Target, a GRAM domain-containing protein from Gammaproteobacteria: MESQTIKSTVAAVQNGVARADGKLSLTVSDLSFVPYNTQLGLGPYSIPRGEITKVEKCLGKGGGIMPVTRDALRITLDGGKQFEFILANPEDWLALLTA
Starting nanobody, numbered straight along its chain: QVQLVESGGGLVQAGDSLRLSCAASGRTSRLKAVGWFRQALGKEREFVAVINLSDGDTYYTDSVKGRFTISRDNAKNTVYLQMNSLKPEDTAVYYCARGRVYSRELGEDESPYDYWGQGTQVTVSS

This is the structural model for those sequences.
Amino acid sequence: MESQTIKSTVAAVQNGVARADGKLSLTVSDLSFVPYNTQLGLGPYSIPRGEITKVEKCLGKGGGIMPVTRDALRITLDGGKQFEFILANPEDWLALLTA
Amino acid sequence: QVQLVESGGGLVQAGDSLRLSCAASGRTSRLKAVGWFRQALGKEREFVAVINLSDGDTYYTDSVKGRFTISRDNAKNTVYLQMNSLKPEDTAVYYCARGRVYSRELGEDESPYDYWGQGTQVTVSS
Repeated sequence: MESQTIKSTVAAVQNGVARADGKLSLTVSDLSFVPYNTQLGLGPYSIPRGEITKVEKCLGKGGGIMPVTRDALRITLDGGKQFEFILANPEDWLALLTA
Repeated sequence: QVQLVESGGGLVQAGDSLRLSCAASGRTSRLKAVGWFRQALGKEREFVAVINLSDGDTYYTDSVKGRFTISRDNAKNTVYLQMNSLKPEDTAVYYCARGRVYSRELGEDESPYDYWGQGTQVTVSS
């Protein structure tokens, strides 16, 4: 095993009105999202951490198995591609992703 | 190896302008967040401004809004801080800092920045 999981959480990925619940995991090299329902067409995603250039808070749409907060994070990659994840404790994730 | 070299500091009168430069060398292509911090004698280092080299987004601490402008010249791998209407309370050593990830929510925290310059002194006399 080249990498150990640093942090993981139940999360939802959102894209416009579309949303999928799943597991968001962080290693030293990757941010990964694995949906619980593979038929929703959102994910899995594997995001190299070296490609992340911007992390910001955004609004989550709610629903699913979301934690008590409705905040989401928008992850922007080099080249402009974006992902949005609804998750608990966004400040902890912000700190990890910007470090 | 990444080196950041600040220049442009000096002694000026209140109301004057100065332009600081932060020239970067080395492997910087993935270091898209560039910030300015300052430290006055006897105080903690504080955030001034940050720019995202990818999209040009900027963020400033409240005390410098409207007076300071951060800008970039990507061809020269250089970031500038234009400081207008300088006040004695702007007196400090100014540091540039560079990191991989831009975030407004943590833009005032030093933790995103892995590389720091040695600083340039700005002194504003009344």
Every structure here is a prediction, and every effect on binding is a prediction model's judgement of the interface; nothing was measured.

Q: The working design is, for now, the starting nanobody. The first round makes the swap L106Y in the binder's CDR3 loop. What is the predicted consequence for binding?

A: None. The working design stays as it is. The binder's L106 rests against L94, A95 and T98 of the target. Y106 still reaches A95 and T98 but gives up L94. Tyrosine is large and mostly nonpolar, which probably lets it stand in for leucine here.

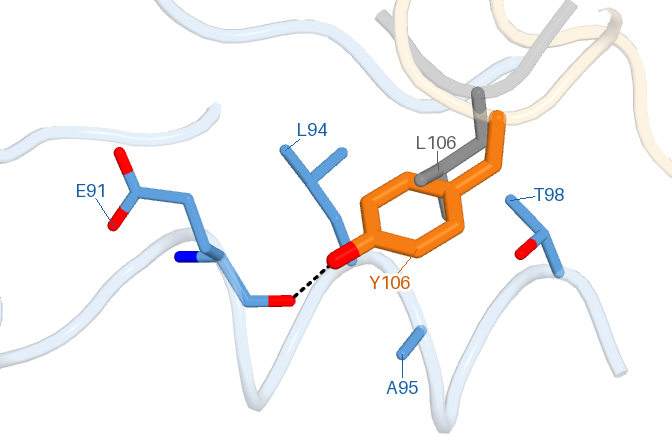
Close-up of L106Y, with the old side chain in gray, the new one in orange and the target's L94, A95 and T98 among the residues in blue. The close-ups each come from a single predicted structure, whose polar contacts are dashed; only those that persist from model to model count as bonds in the text.

Q: The next round turns to CDR2, with the swap N52H. Is binding predicted to be better afterwards, or not?

A: Better, yes, and N52H is carried forward. In the model, the binder's N52 makes only slight contact with the target's K54. H52 lies properly against K54 and adds a hydrogen bond to the target's T53. Histidine is bigger than asparagine and still polar, so it can plausibly offer both contact area and a hydrogen bond.

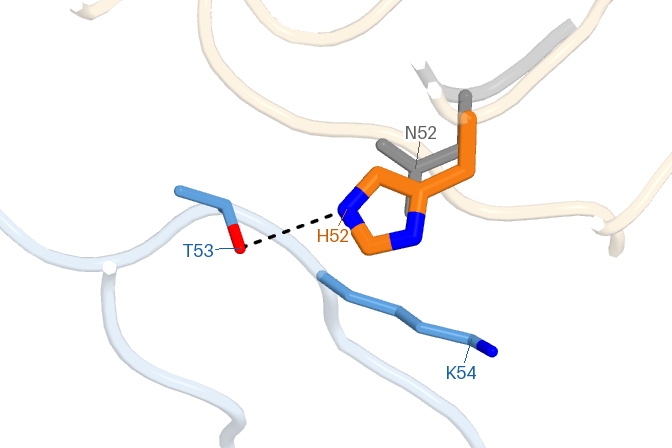
Close-up of N52H, with the target's T53 and K54.

Q: Back in CDR3, this round tries R100E, which replaces a positive side chain with a negative one. True or false: with R100E, the binder is predicted to bind less well than the working design?

A: True, and by a wide margin, so R100 stays. The arginine's side chain hydrogen-bonds to the backbone of the target's R49 and A99, even though it sits near the positive charge of R49. With E100, the model no longer settles on a reliable placement, so there are no new contacts to interpret. Glutamate might be expected to suit nearby R49, but it is shorter than arginine and cannot donate the same hydrogen bonds, which may matter more.

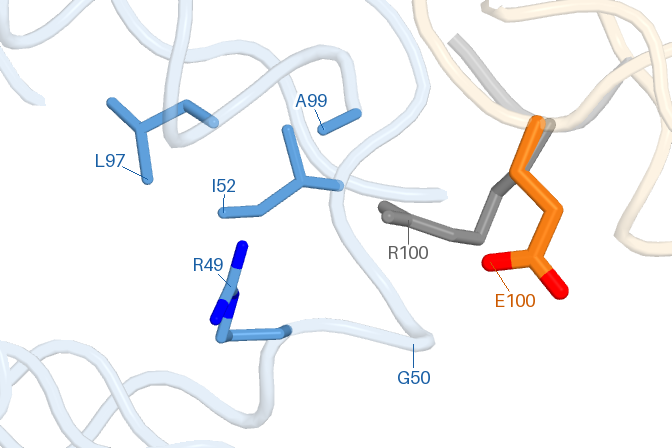
Close-up of R100E, laid onto the earlier design's pose, with the target's R49 and A99 among the residues drawn.

Q: CDR2 again, and another change of charge: D55R. How does it alter the way the binder is predicted to recognise the target?

A: Recognition worsens severely, and the swap is dropped. D55 forms a salt bridge with the target's K54. With R55, the predicted placement can't be trusted. The likely reason is simple: arginine puts a positive charge where the binder had a negative one facing a lysine, so attraction gives way to repulsion.

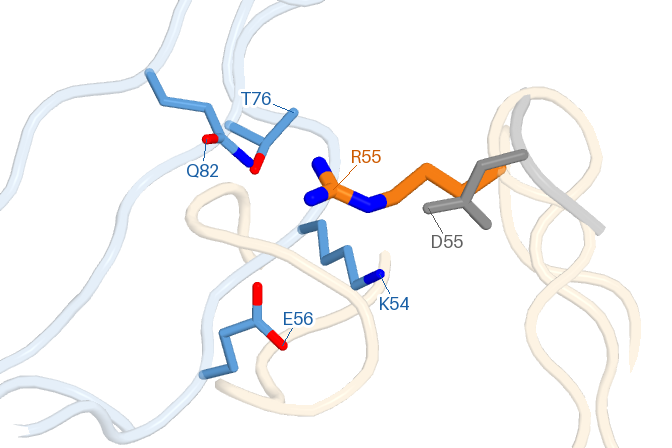
Close-up of D55R, laid onto the earlier design's pose, with the target's K54 and E56 among the residues drawn.

Q: The same position gets a gentler swap, D55E, which keeps the negative charge and lengthens the side chain. Would this disrupt predicted binding to the target?

A: Yes, binding is strongly disrupted in the model, and D55 stays. Yet E55 still forms the salt bridge with the target's K54, so the contacts don't explain the size of the drop. Glutamate's extra length may fit less well here, but that is only a guess. Charge alone, at least, doesn't seem to be enough at this position.

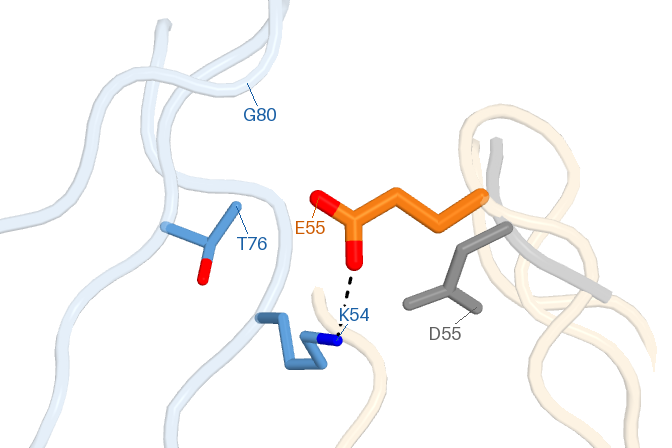
Close-up of D55E, with the target's K54, T76 and G80.

Q: Now a trim in CDR3: V101A, a nonpolar side chain exchanged for a smaller one. What is the predicted consequence for binding?

A: Decline. V101 is kept. It nestles against the target's I52, T53, K54, V55 and T98, while A101 touches only T53 and T98. Alanine is also nonpolar, so the loss probably comes from size: there is less side chain to cover this patch.

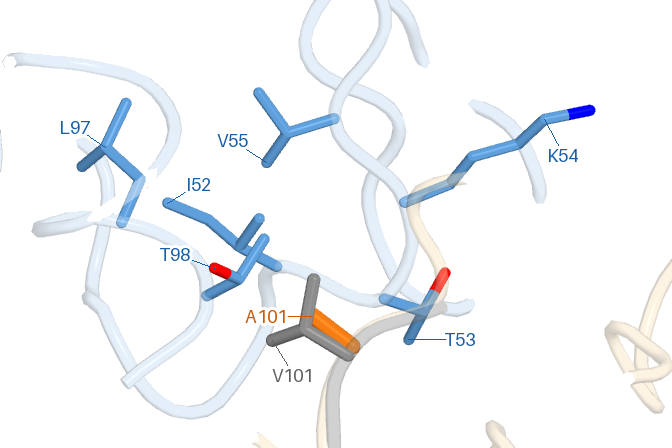
Close-up of V101A, with the target's I52, T53, K54, V55 and T98 among the residues drawn.

Q: Two neighbours in CDR3 change together this time, V101I and Y102F. Is binding predicted to be better afterwards, or not?

A: Better, yes, and both swaps join the working design. I101 lies against the target's I52, T53, K54 and T98, though no longer V55. F102 keeps what Y102 had: backbone-to-backbone hydrogen bonds with T53 and V55, and contact with K54. Elsewhere, the binder's L106 loses L94, and its D57 now sits near the matching negative charge of the target's E56. The gain may reflect the greater nonpolar character at both positions, but the pair can't be split into separate contributions.

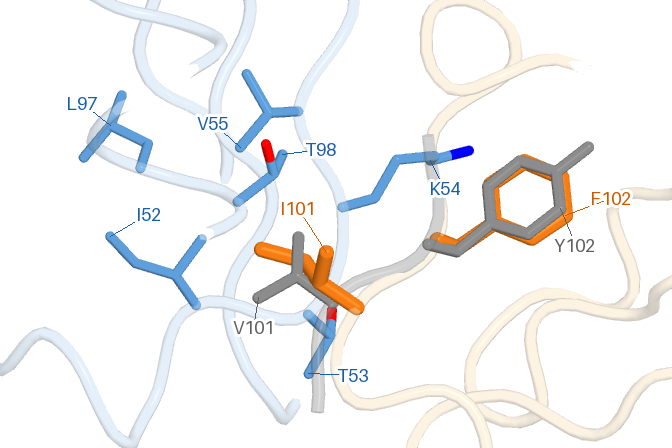
Close-up of V101I and Y102F, with the target's I52, T53, K54, V55 and T98 among the residues drawn.

Q: Further along CDR3, this round makes the swap P112L. True or false: with P112L, the binder is predicted to bind less well than the working design?

A: False; it is expected to bind just as well, and no better, so P112 stays for now. P112 has no lasting contact with the target, whereas L112 rests on T98. The binder's E105 also gains a hydrogen bond to the backbone of K57, and L106 touches L94 and A95. Against that, S103 loses its hydrogen bond to the backbone of V55. Those gains and that loss may roughly cancel out.

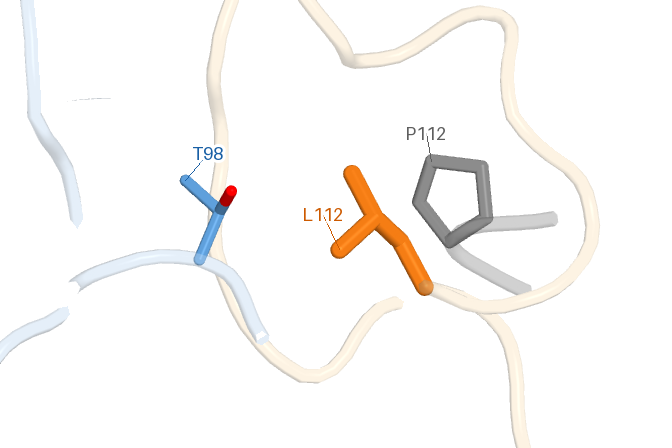
Close-up of P112L, with the target's T98.

Q: In CDR2, S54R puts a long, positively charged side chain in place of a small one. How does it alter the way the binder is predicted to recognise the target?

A: Recognition worsens severely, and S54 is kept. The serine has no lasting contact with the target. R54 has several: its side chain hydrogen-bonds to the backbone of D78 and G79 and lies against G79 and G80. On contacts alone this should look like progress, so they don't explain the result. Arginine's bulk may carry a cost that its new contacts don't repay.

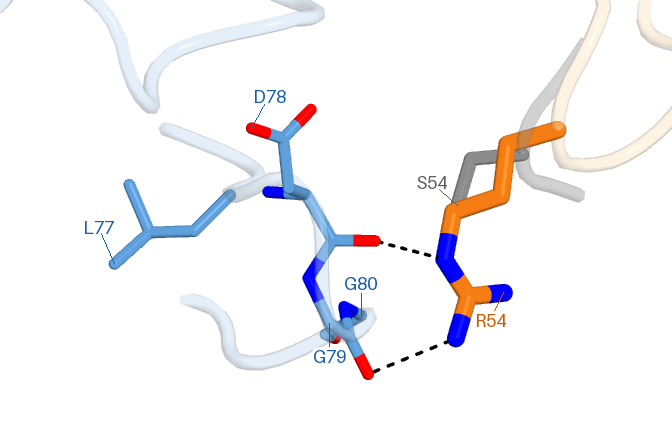
Close-up of S54R, with the target's L77, D78, G79 and G80.

Q: Two nonpolar CDR3 residues are exchanged for other nonpolar ones, I101L and L106P. Would this disrupt predicted binding to the target?

A: Yes, heavily, and neither swap is kept. L101 touches the target's I52, V55 and T98 but gives up the T53 and K54 that I101 covered. P106 meets L94 instead of T98, and the binder's E105 loses its contact with K57. Proline's rigidity could be disturbing the loop, and leucine's different shape could be fitting poorly, but with both changed at once neither can be singled out.

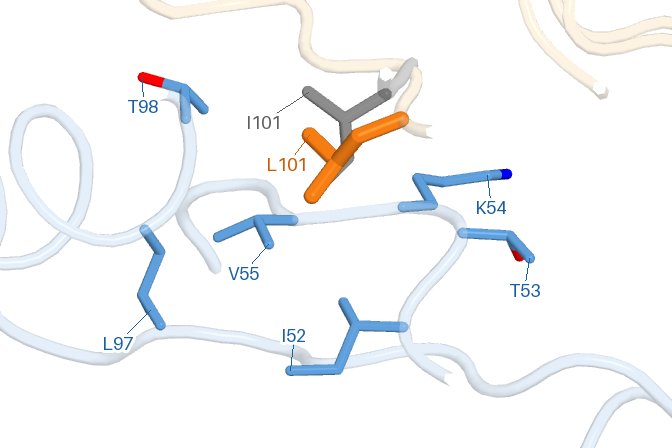
Close-up of I101L, with the target's I52, T53, K54, V55 and T98 among the residues drawn.

Q: Next comes S103N, one polar side chain for another in CDR3. What is the predicted consequence for binding?

A: None. The working design is unchanged. The side chain of S103 hydrogen-bonds to the backbone of the target's V55. N103 gives that up, but it rests against V55 and forms a hydrogen bond with T98. Both side chains are small and polar, so one hydrogen bond probably makes up for the other.

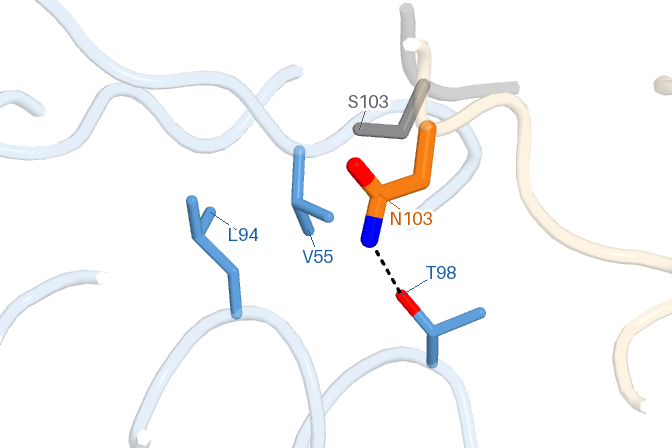
Close-up of S103N, with the target's V55, L94 and T98.

Q: This round pairs H52L in CDR2 with I101K in CDR3. Is binding predicted to be better afterwards, or not?

A: Not. It's far worse, and both swaps are dropped. H52 hydrogen-bonds to the target's T53 and lies against T53 and K54, while I101 covers I52, T53, K54 and T98. With both replaced, the model gives no dependable placement. Leucine can't form the histidine's hydrogen bond, and K101 would bring a positive charge towards the target's own K54. Either could be to blame.

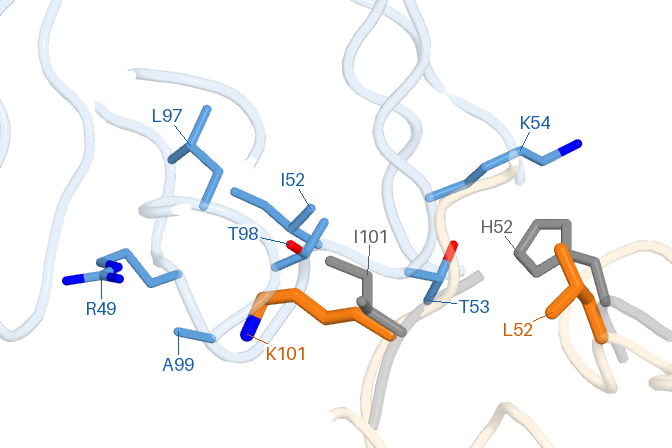
Close-up of H52L and I101K, with the target's I52, T53, K54 and T98 among the residues drawn.

Q: P112L returns, now together with V34A in CDR1. True or false: with these two swaps, the binder is predicted to bind less well than the working design?

A: False; it is predicted to bind better, and both are carried forward. L112 again rests on T98. The binder's E105 touches E56 and hydrogen-bonds to the backbone of K57, and L106 regains L94. Neither V34 nor A34 has a lasting contact with the target. Since P112L alone left this same design level, V34A seems to matter, by itself or in combination. The contacts don't show how; any effect is presumably indirect, through the binder's own structure.

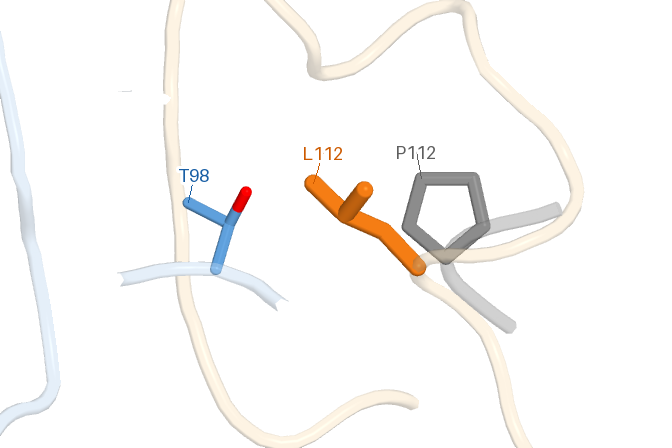
Close-up of P112L, with the target's T98.

Q: L106G takes away the whole side chain at a CDR3 position already seen with tyrosine and proline. How does it alter the way the binder is predicted to recognise the target?

A: Recognition worsens, and L106 stays. The leucine sits against the target's L94 and T98, while G106 only grazes L94. The binder's E105 also loses its contact with E56. The likeliest reason is the missing nonpolar side chain, which leaves little to cover this part of the target.

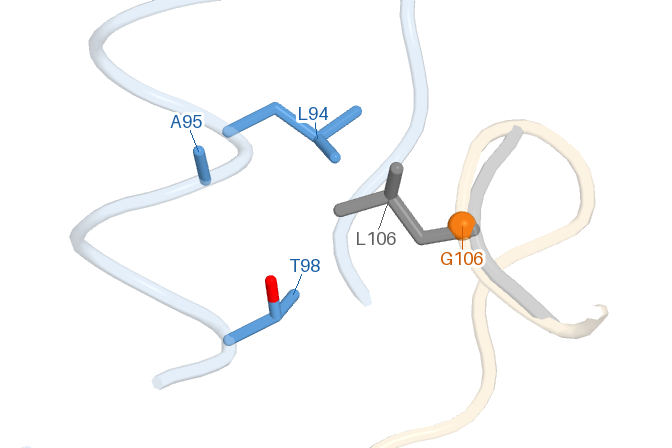
Close-up of L106G, with the target's L94, A95 and T98.

Q: Position 100 in CDR3 comes up again, this time as R100G. Would this disrupt predicted binding to the target?

A: Yes, binding is badly disrupted in the model, and R100 is kept. That is striking, because in the current working design the arginine makes only light contact with the target's R49, I52, T53 and A99. With G100, the predicted placement is no longer reliable. Like glutamate before it, glycine lacks arginine's long, hydrogen-bond-donating side chain, which may be what this position needs.

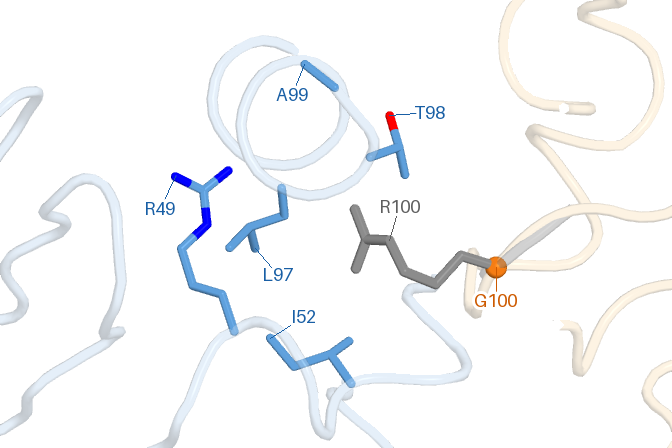
Close-up of R100G, laid onto the earlier design's pose, with the target's R49, I52 and A99 among the residues drawn.

Q: S54K in CDR2 and F102Y in CDR3 arrive together, the second restoring the starting residue. What is the predicted consequence for binding?

A: Decline. Neither swap is kept. The binder's new K54 forms a salt bridge with the target's D78 and a hydrogen bond to its backbone, and the binder's K32 reaches D78 too. Y102 keeps all the contacts of F102. On the other side, the binder's R104 loses its salt bridge with E56. That loss may outweigh the gains at D78, but the pairing hides which swap is responsible.

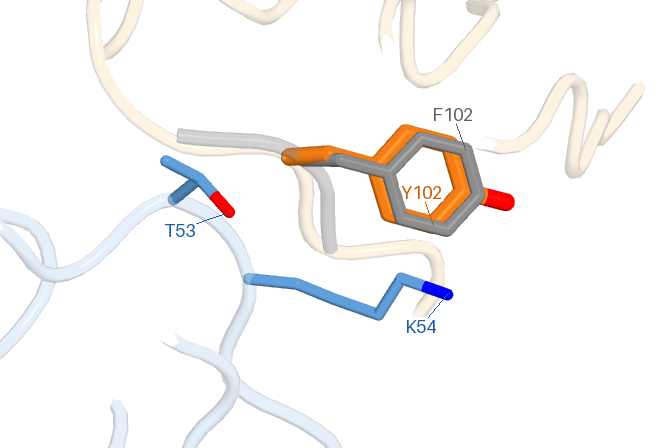
Close-up of F102Y, with the target's T53 and K54.

Q: G107A adds a single methyl group in CDR3. Is binding predicted to be better afterwards, or not?

A: Better, yes, and G107A is carried forward. Neither G107 nor A107 has a lasting contact with the target, so the contacts don't explain the gain. Alanine is less flexible than glycine, so it may steady the loop that carries so much of the interface.

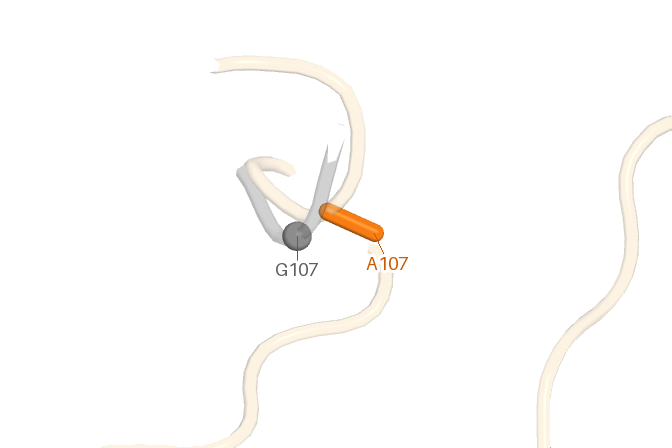
Close-up of G107A, where no target residue is close enough to be drawn.

Q: L106V shortens the nonpolar side chain at position 106 in CDR3. True or false: with L106V, the binder is predicted to bind less well than the working design?

A: False; it is expected to bind just as well, but with no gain, so L106 remains. V106 touches the same target residues as the leucine, L94 and T98. Valine is a little smaller but just as nonpolar, which seems to be enough here.

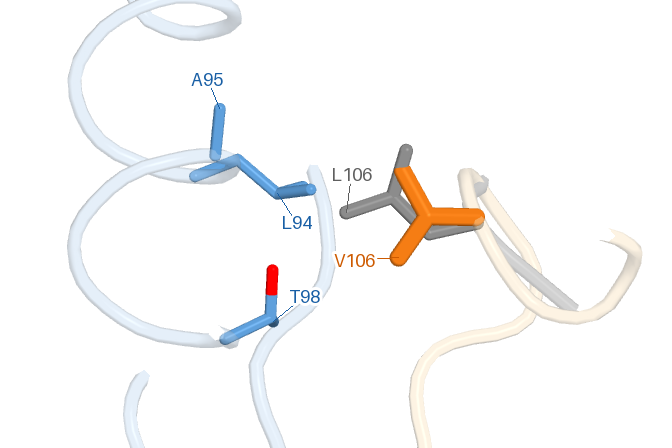
Close-up of L106V, with the target's L94, A95 and T98.

The best design overall carries N52H, V101I, Y102F, V34A, P112L and G107A, and is predicted to bind far better than the start: QVQLVESGGGLVQAGDSLRLSCAASGRTSRLKAAGWFRQALGKEREFVAVIHLSDGDTYYTDSVKGRFTISRDNAKNTVYLQMNSLKPEDTAVYYCARGRIFSRELAEDESLYDYWGQGTQVTVSS

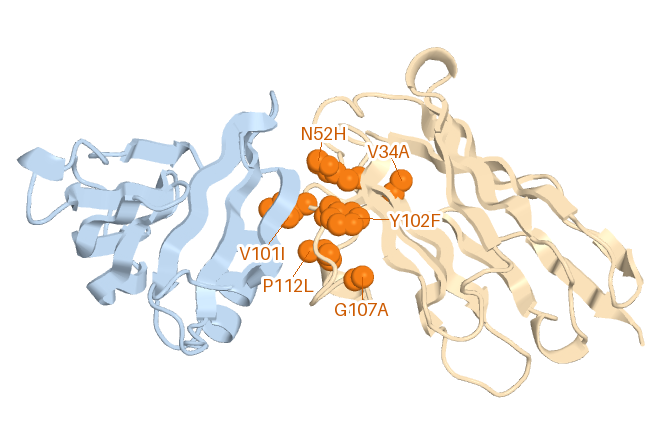
The whole final complex, with the target in pale blue, the binder in pale orange and the side chains that differ from the start as orange spheres.

So what does this target want from a binder? The predictions favor a CDR3 that lies along the target's stretch from I52 to K57 and reaches across to L94 and T98. Position 101 wants a nonpolar side chain with some bulk: alanine is too small, isoleucine came in with a gain, and leucine and lysine appeared only in losing pairs. Position 102 suits an aromatic, perhaps phenylalanine over tyrosine, though neither was compared alone. Position 106 accepts leucine, valine or tyrosine, but not the bare glycine. Position 103 works with a small polar residue, serine or asparagine.

Charge needs more care. Position 55 favors aspartate facing the target's K54; both the reversed charge and the longer acid fare far worse. Position 100 favors arginine, even where its contacts look light. Histidine at 52 adds a hydrogen bond and contact area. The binder's D57, R104 and E105 also contribute contacts, but were never varied.

What to avoid, on these predictions, is a long basic side chain at position 54. Arginine there does badly despite new contacts, and lysine was in a losing pair. Finally, residues that don't touch the target still deserve attention: G107A helps without any contact, and V34A seems to as well, at least alongside P112L.